# Mutations at a designed interface with the two-component response regulator receiver protein

The target was a bacterial two-component response regulator receiver protein.

Target sequence: MNKGYIICVDDEISVLETIQQQLRNEFGESHEIEIANSAEEALALMEEIQNSGHVIEVIITDQVMPGMKGSQFLEEVHKKLPDSIKIMLTGQAGLDSAIHAINYGGLSRYVEKPWNIEELTGDIRFLIEKFRQNLENQHLINELSRKIQELEEQNQKSQQEI

Starting binder sequence: SERRLRTRFINFLIYVKPTLPKSEDELYLGLKEEYPDVTADEAAAIWEIALDGLFGSDDDEDDDEALEAAFDRGYERYLARQ

Modelled complex:
């Protein structure tokens, strides 16, 4: 089975090491848990994962980081992966940053540091199930669209052959 | 705490993006799914904040400044009830 990916982004290495271990304990058999210490590193990593044909299901990011902030990062991610789960995990964010992530970044969940791991993993599991339902629905929509196009082409041919 | 209420309010905003709850009770039940320890007083505060912020202007939905002000007013009322 092709594992889904969870990407965690934070400029603090101790946070990355902690959350990676926690998520591997819960999701390690079903998901690859990758870390990045900046938004720029995360974007490059996402590109590598996508080019390898893997699915990025969850992105977890801090807000306050050097360079690109988490809300700006999620906006860029949303352009590429509009259906992926976006979680902001942060100790400090104003309402303006959170609202930006909601409106332009497709924010799925806001989590405060320090986090309760049972609550976080429960949220992630619930959201992954919704993500996978949306992916299945999109595949069904694509198949229906193809069949409709085939039927329209057949109907057009029948009208021409009259 | 203010941080706790703010976090629950932000997640409430995520939920209303597609559909606004029809009542305070519906909001409370939805919040309880995510935060089992949420209290009815917290849900009431969030409901009041949302109503206050949404009545600011028909043309400027999600005005950040209005929502910040509504949050501050709602939190002060919440503290007074504790």
């Amino acid at each position: 089975m092709n594992k889904g990916y969870i990407i965690c982004v934070d400029d603090e290495i101790s946070v990355l090491e902690t959350i990676q271990q926690q998520l591997r304990n819960e999701f390690g058999e079903s998901h690859e848990i990758e870390i990045a210490n900046s938004a720029e590193e995360a974007l490059a990593l996402m590109e590598e994962i996508q080019n390898s044909g893997h699915v990025i299901e969850v992105i977890i990011t801090d807000q306050v980081m050097p360079g690109m902030k988490g809300s700006q990062f999620l906006e860029e991610v949303h352009k590429k992966l509009p259906d992926s789960i976006k979680i902001m995990l942060t100790g400090q964010a104003g309402l303006d940053s959170a609202i930006h992530a909601i409106n332009y970044g497709g924010l799925s969940r806001y989590v405060e540091k320090p986090w309760n791991i049972e609550e976080l993993t429960g949220d992630i599991r619930f959201l992954i199930e919704k993500f996978r339902q949306n992916l299945e629905n999109q595949h069904l929509i694509n198949e229906l669209s193809r069949k409709i196009q085939e039927l329209e082409e057949q109907n057009q041919k029948s009208q021409q052959e009259i | 705490s203010e941080r706790r209420l703010r976090t629950r309010f932000i997640n409430f905003l995520i939920y209303v993006k597609p559909t606004l709850p029809k009542s305070e009770d519906e909001l409370y039940l939805g919040l309880k799914e995510e935060y089992p320890d949420v209290t009815a007083d917290e849900a009431a505060a969030i409901w009041e904040i949302a109503l206050d912020g949404l009545f600011g202007s028909d043309d400027d939905e999600d005005d950040d400044e209005a929502l910040e002000a509504a949050f501050d007013r709602g939190y002060e009322r919440y503290l007074a009830r504790q």

All structures and outcomes below are computed: whether a mutation counts as better or worse rests on how a structure prediction model scored the interface, not on any assay.

## Phenylalanine in place of Tyr35 and tyrosine in place of Phe55

The first candidate carried phenylalanine in place of Tyr35, in a loop of the binder, and tyrosine in place of Phe55, in its third helix. The starting design had no reliable predicted pose, so what the two old residues touched cannot be said. Owing to this pair, the complex was predicted to strengthen, and both mutations were carried into the baseline. Phe35 now packed against the target's Arg109, while Tyr55 made no lasting contact with the target. An aromatic ring can lie well against the long side chain of an arginine, which may have helped, but the two mutations were never separated.

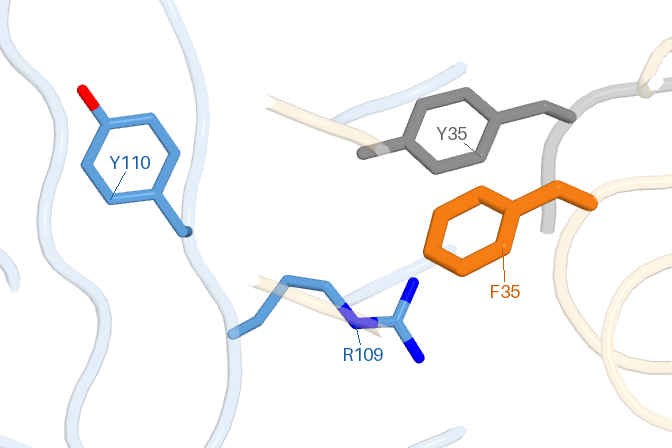
Phenylalanine (orange) in place of Tyr35 (gray), with the target's Arg109 and Tyr110 in blue. Here and below, any dashes link polar atoms that lie close in one sampled model; a bond that most other predictions lack is treated as absent in the text.

## Serine in place of Asn11

The next candidate had serine in place of Asn11, in the binder's first helix. In the baseline, the Asn11 side chain hydrogen-bonded to the backbone of the target's Tyr110 and also packed against that residue. Following this mutation, the binder–target complex showed impaired predicted binding, and Asn11 was kept. The model no longer placed the binder reliably, so no contacts can be given for Ser11. Serine is polar too, but shorter, and probably could not replace what asparagine did at Tyr110.

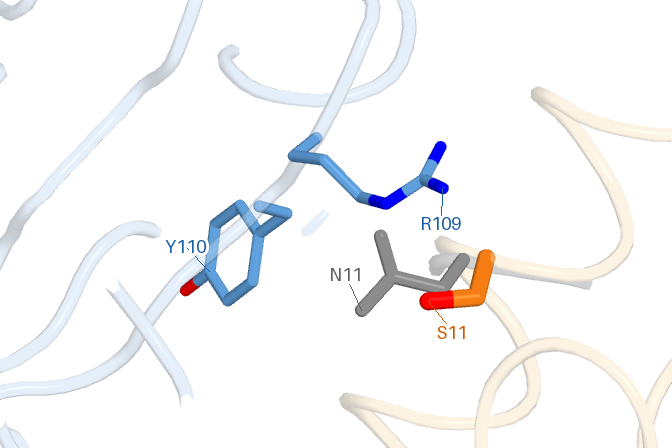
Serine in place of Asn11, with the target's Arg109 and Tyr110.

## Glutamine in place of Pro18 and asparagine in place of Thr19

This candidate placed glutamine at Pro18 and asparagine at Thr19, neighbours in the first helix. Neither old residue had a lasting contact with the target. The pair was likely a large improvement, by prediction, and both mutations joined the baseline. The Gln18 side chain now hydrogen-bonded to the backbone of the target's Gly106 and Leu107, and Asn19 lightly touched Lys130. Nearby, Ile10 moved from Ala98 to Gly94, Leu13 took over from Phe9 against Leu95, and Ile14 packed against Tyr110. Glutamine's hydrogen-bonding side chain, which proline lacks, is a plausible source of the gain, although no candidate tested it without Asn19.

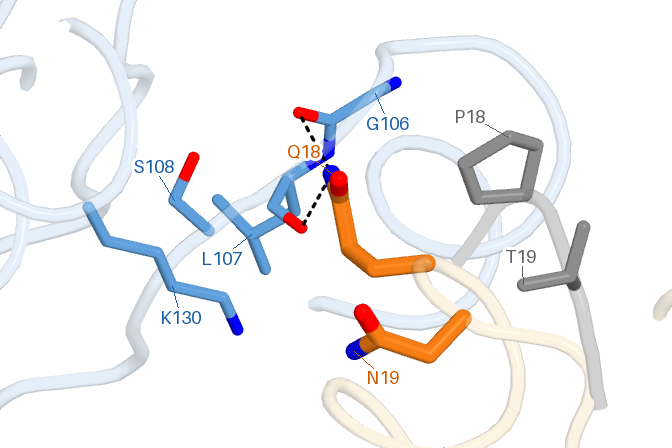
Glutamine in place of Pro18 and asparagine in place of Thr19, with the old binder laid onto the new pose and the target's Gly106, Leu107, Ser108 and Lys130.

## Arginine in place of Glu33 and methionine in place of Phe35

Here arginine replaced Glu33, in the second helix, and methionine replaced Phe35, in the loop after it. Glu33 had only grazed the target's Phe126, whereas Phe35 had packed against Arg109. Tagged with this pair, the binder was predicted to bind the target about as readily as before, and the baseline did not change. Neither new residue held a lasting contact. Ile10 returned from Gly94 to Ala98, Leu13 left Leu95, and Lys17 left Asn103. That the prediction held up suggests that the contact between Phe35 and Arg109 was not essential, though an effect of Arg33 could have masked a cost.

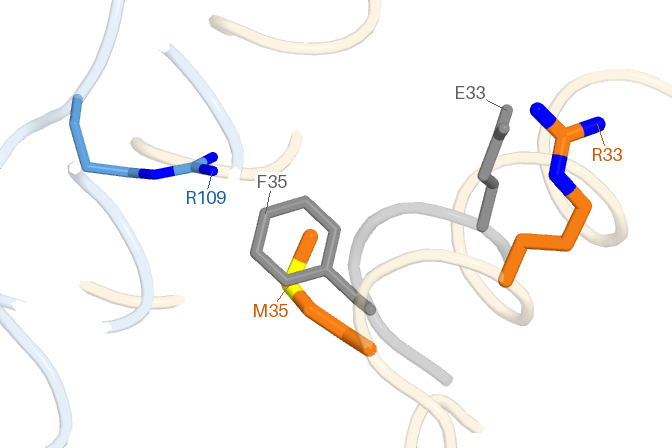
Arginine in place of Glu33 and methionine in place of Phe35, with the target's Arg109.

## Aspartate in place of Arg3 and lysine in place of Ile14

Two positions in the first helix changed together: aspartate replaced Arg3 and lysine replaced Ile14. Arg3 had formed a salt bridge with the target's Glu112, and Ile14 had packed against Ile102, Leu107, Ser108, Arg109 and Tyr110. As for this pair, the binder ended up binding much worse in the prediction, and neither mutation was kept. Asp3 sat near Glu112, negative beside negative, and Lys14 sat near Arg109, positive beside positive. Lys14 still packed against Ile102 and Ser108, and its side chain hydrogen-bonded to the backbone of Ser108. Repulsion between like charges probably contributed, but the share of each mutation is unknown.

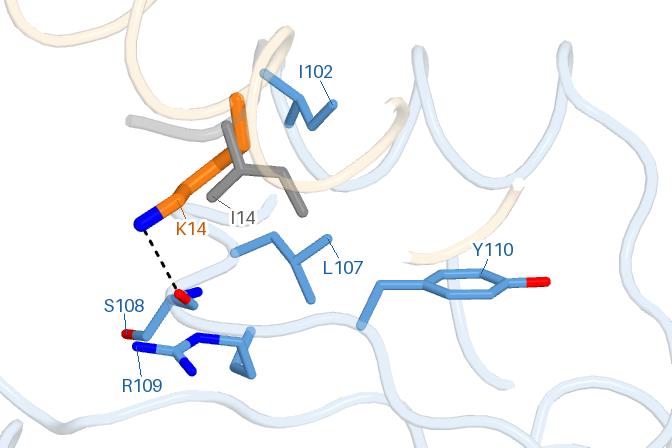
Lysine in place of Ile14, with the target's Ile102, Leu107, Ser108, Arg109 and Tyr110.

## Aspartate in place of Tyr15 and tryptophan in place of Phe71

The next pair was aspartate in place of Tyr15, in the first helix, and tryptophan in place of Phe71, in the fourth. Tyr15 had made only slight contact with the target's Lys130, while Phe71 had packed against Leu95. Owing to these mutations, the complex was predicted to weaken greatly, and the baseline stayed as it was. Asp15 lightly touched Arg109, and Trp71 still packed against Leu95. Elsewhere, Arg3 no longer packed against Glu112, and Ile10 and Leu13 lost their places against Gly94 and Leu95. These contacts do not account for so large a loss, nor do they show which mutation caused it.

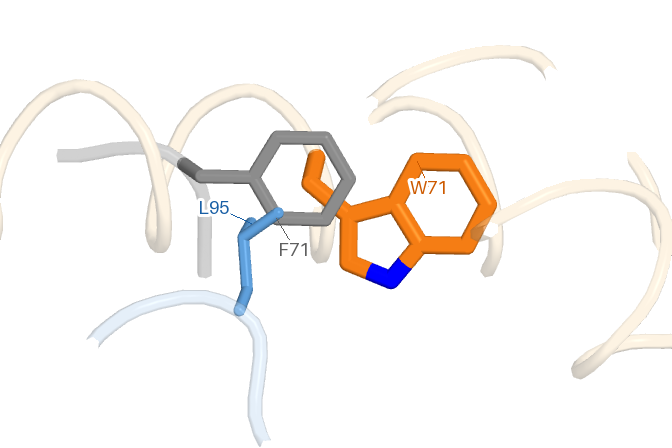
Tryptophan in place of Phe71, with the old binder laid onto the new pose and the target's Leu95.

## Alanine in place of Lys17 and leucine in place of Phe71

In this candidate, alanine replaced Lys17, in the first helix, and leucine replaced Phe71, in the fourth. Lys17 had packed against the target's Ile102 and Asn103, and Phe71 against Leu95. Following the two mutations, the binder–target complex showed impaired predicted binding, so the baseline was retained. Ala17 only grazed Ile102, and Leu71 packed against Ile99 instead of Leu95. The binder's Asp64 also lost its hydrogen bond to His100, and Leu67 its packing against Ile99. Alanine's short side chain offers less contact than lysine's, a likely part of the loss, but the effect of Leu71 cannot be separated from it.

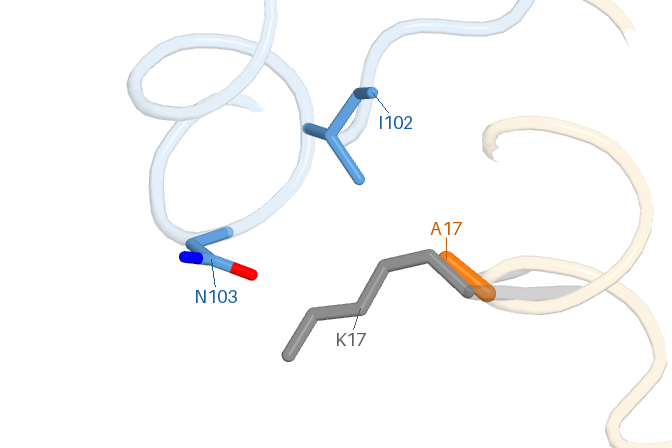
Alanine in place of Lys17, with the target's Ile102 and Asn103.

## Phenylalanine in place of Arg3 and threonine in place of Asp64

Phenylalanine now replaced Arg3, in the first helix, and threonine replaced Asp64, in the fourth. Arg3 had packed against the target's Glu112 and formed a salt bridge with it. Asp64 had packed against Ile99 and hydrogen-bonded to His100 and Asn103. The pair was likely a wash, by prediction, and the baseline went forward unchanged. Phe3 still packed against Glu112, without the salt bridge, and Thr64 kept both Ile99 and the hydrogen bond to Asn103 while losing the one to His100. The surviving contacts may explain why so little changed, although opposing effects could also have cancelled.

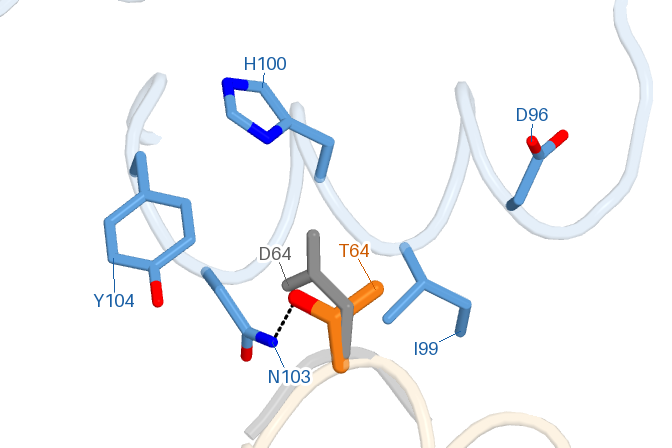
Threonine in place of Asp64, with the target's Asp96, Ile99, His100, Asn103 and Tyr104.

## Glutamine in place of Leu67

A single mutation followed, glutamine in place of Leu67 in the fourth helix. Leu67 had packed against the target's Ile99. Tagged with this mutation, the binder was predicted to bind the target less readily, and Leu67 was kept. Gln67 hydrogen-bonded to Asn103, while the binder's Phe71 moved onto Ile99. Lys17 lost its packing against Asn103, and Leu13 its packing against Leu95. Putting a polar side chain where a greasy one had met isoleucine probably cost more than the new hydrogen bond returned.

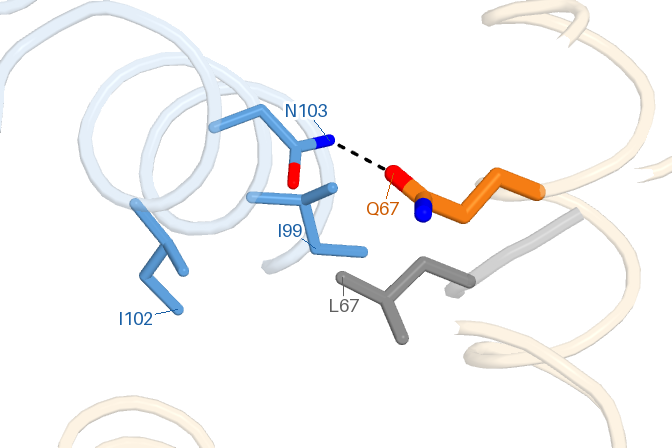
Glutamine in place of Leu67, with the target's Ile99, Ile102 and Asn103.

## Tyrosine in place of Asp64

Position 64 changed again, this time alone, with tyrosine in place of Asp64. The aspartate had packed against the target's Ile99 and hydrogen-bonded to His100 and Asn103. As for this mutation, the binder ended up binding worse in the prediction, and Asp64 remained in the baseline. Tyr64 packed against Tyr104 and made none of the old contacts. The bulkier ring probably did not fit the place that aspartate had filled, and its new aromatic neighbour did not make up for the lost hydrogen bonds.

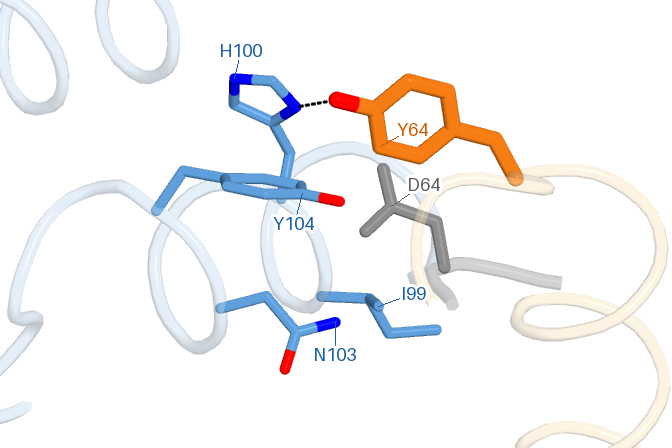
Tyrosine in place of Asp64, with the target's Ile99, His100, Asn103 and Tyr104.

## Alanine in place of Ile14

This candidate carried alanine in place of Ile14, in the first helix. Ile14 had packed against five target residues: Ile102, Leu107, Ser108, Arg109 and Tyr110. Owing to this single mutation, the complex was predicted to strengthen, and Ala14 entered the baseline. Ala14 itself touched only Ile102. Around it, however, Leu13 now packed against Ile102, Ile10 moved from Gly94 to Ala98, and Gln18 gained a hydrogen bond to Ser108. The binder's Glu68 also no longer sat in unfavourable closeness to Asp96, which is likewise negative. The smaller side chain may have let its neighbours settle better.

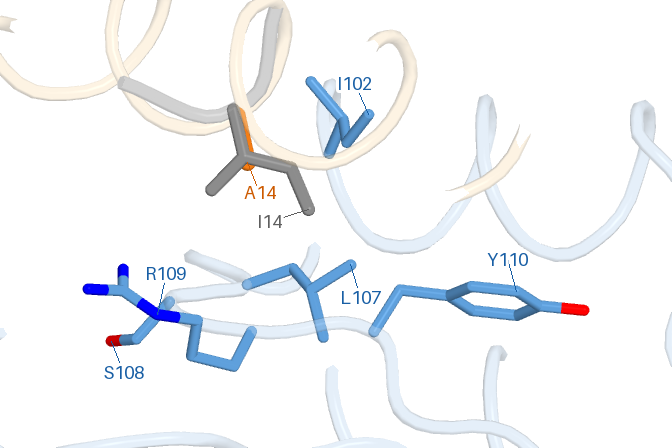
Alanine in place of Ile14, with the target's Ile102, Leu107, Ser108, Arg109 and Tyr110.

## Methionine in place of Asn11 and glutamine in place of Phe35

Methionine now replaced Asn11, in the first helix, and glutamine replaced Phe35, in the loop. Asn11 had packed against the target's Arg109 and Tyr110, with its side chain hydrogen-bonded to the backbone of Tyr110, and Phe35 had packed against Arg109. Following this pair, the binder–target complex showed impaired predicted binding, and the baseline was left alone. Met11 packed against Arg109 only, and Gln35 had no lasting contact. Methionine's side chain cannot replace asparagine's hydrogen bond, a likely part of the loss, though Gln35 may have added to it.

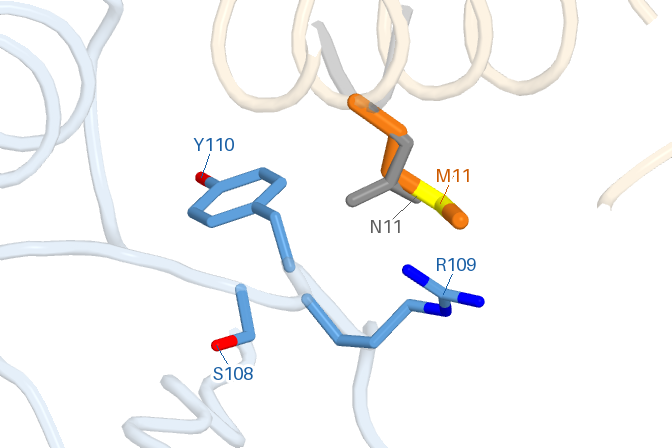
Methionine in place of Asn11, with the target's Ser108, Arg109 and Tyr110.

## Phenylalanine in place of Leu13 and asparagine in place of Leu54

Phenylalanine replaced Leu13, in the first helix, and asparagine replaced Leu54, in the third. Leu13 had packed against the target's Ile102, and Leu54 had lightly touched Asn103. The pair was likely a setback, by prediction, and neither mutation was kept. Phe13 packed against both Ile99 and Ile102, while Asn54 had no lasting contact. The added packing at position 13 makes the result hard to explain from contacts alone.

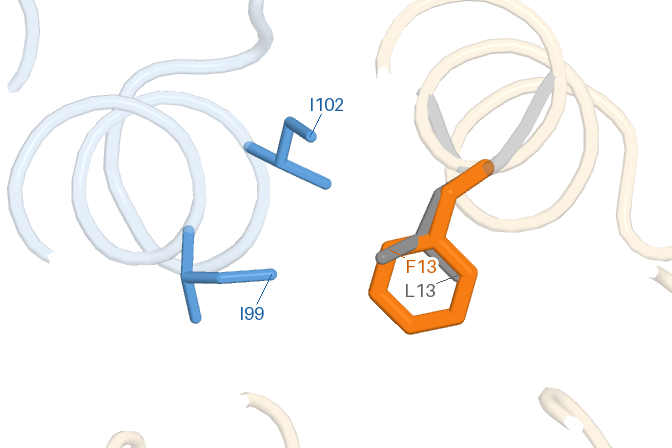
Phenylalanine in place of Leu13, with the target's Ile99 and Ile102.

## Glutamine in place of Arg3 and methionine in place of Asn11

Two first-helix positions were revisited together, with glutamine in place of Arg3 and methionine in place of Asn11. Arg3 had held its salt bridge with the target's Glu112, and Asn11 its hydrogen bond to the backbone of Tyr110. Tagged with this pair, the binder was predicted to bind the target less readily, and the baseline stood. Gln3 still packed against Glu112 and hydrogen-bonded to it, while Met11 kept only its packing against Tyr110. The missing hydrogen bond at position 11 is again a likely contributor, alongside the lost charge pairing at position 3.

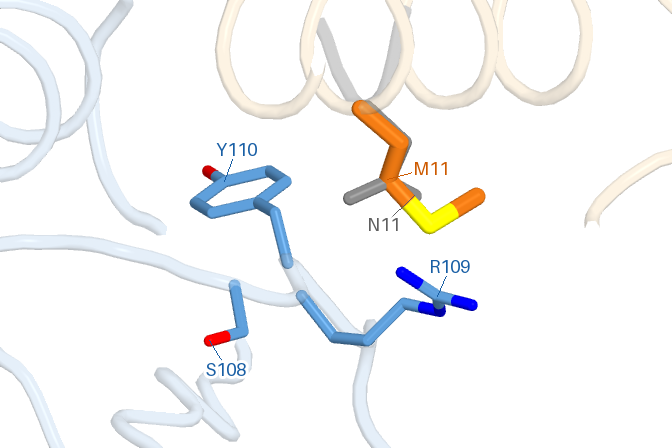
Methionine in place of Asn11, with the target's Ser108, Arg109 and Tyr110.

## Phenylalanine in place of Leu54

Position 54, in the third helix, was then changed alone, with phenylalanine in place of Leu54. The leucine had made only slight contact with the target's Asn103. As for this mutation, the binder ended up binding about as well as before in the prediction, and Leu54 was kept. Phe54 touched Asn103 just as lightly, and the binder's Asp63 gained a hydrogen bond to Tyr104. One greasy residue had replaced another at the margin of the interface, which fits the small effect.

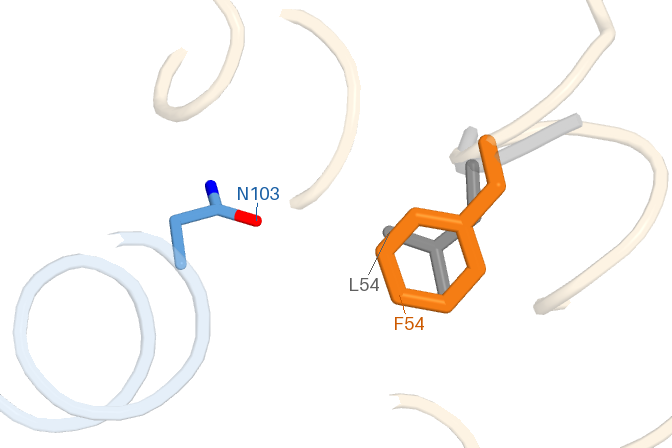
Phenylalanine in place of Leu54, with the target's Asn103.

## The best design

The best design overall was the candidate with alanine in place of Ile14, which also carried Phe35, Tyr55, Gln18 and Asn19. Its predicted binding was far better than that of the starting design.

Best binder sequence: SERRLRTRFINFLAYVKQNLPKSEDELYLGLKEEFPDVTADEAAAIWEIALDGLYGSDDDEDDDEALEAAFDRGYERYLARQ

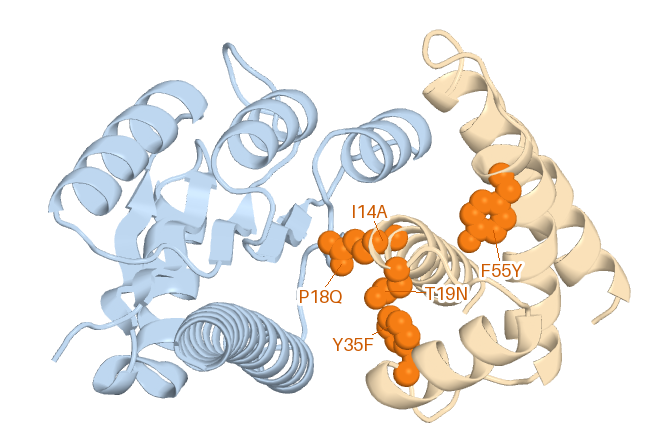
The whole final complex, with the target in pale blue, the binder in pale orange and the side chains that differ from the start as orange spheres.

## What this target wants from a binder

The predictions favored a first helix that lies along the target's Ile102 and its stretch from Gly106 to Glu112. Position 11 had the clearest demand. It favored asparagine, which reaches the backbone of Tyr110; serine alone was worse, and methionine was worse in both of its pairs. Position 14 favored a small residue, alanine, over isoleucine, and lysine there belonged to a much weaker pair. Glutamine at position 18 suited the polar loop at Gly106 to Ser108, although it arrived together with Asn19. At position 3, arginine matched the negative Glu112. Phenylalanine was tolerated there in one pair, so the salt bridge may not be essential, but an acidic residue looks unwise.

The fourth helix met the target's helix from Leu95 to Tyr104. Position 67 favored a greasy leucine against Ile99, not glutamine. Position 64 favored a compact side chain that can hydrogen-bond to Asn103: aspartate served, threonine was tolerated in a pair, and tyrosine was worse. Leu13, Lys17 and Phe71 also belonged to the best interface, but their replacements were tested only in pairs, so their own importance remains uncertain.

Positions 35 and 54 looked more forgiving, since methionine at the first, in a pair, and phenylalanine at the second changed little. The salt bridges from Arg4 to Glu119 and from Glu34 to Arg109 and Lys130 were present in the best design but were never tested. Overall, the predictions advise against placing like charges together, giving up the hydrogen bond at Tyr110, or putting polar or bulky side chains where the fourth helix meets Ile99.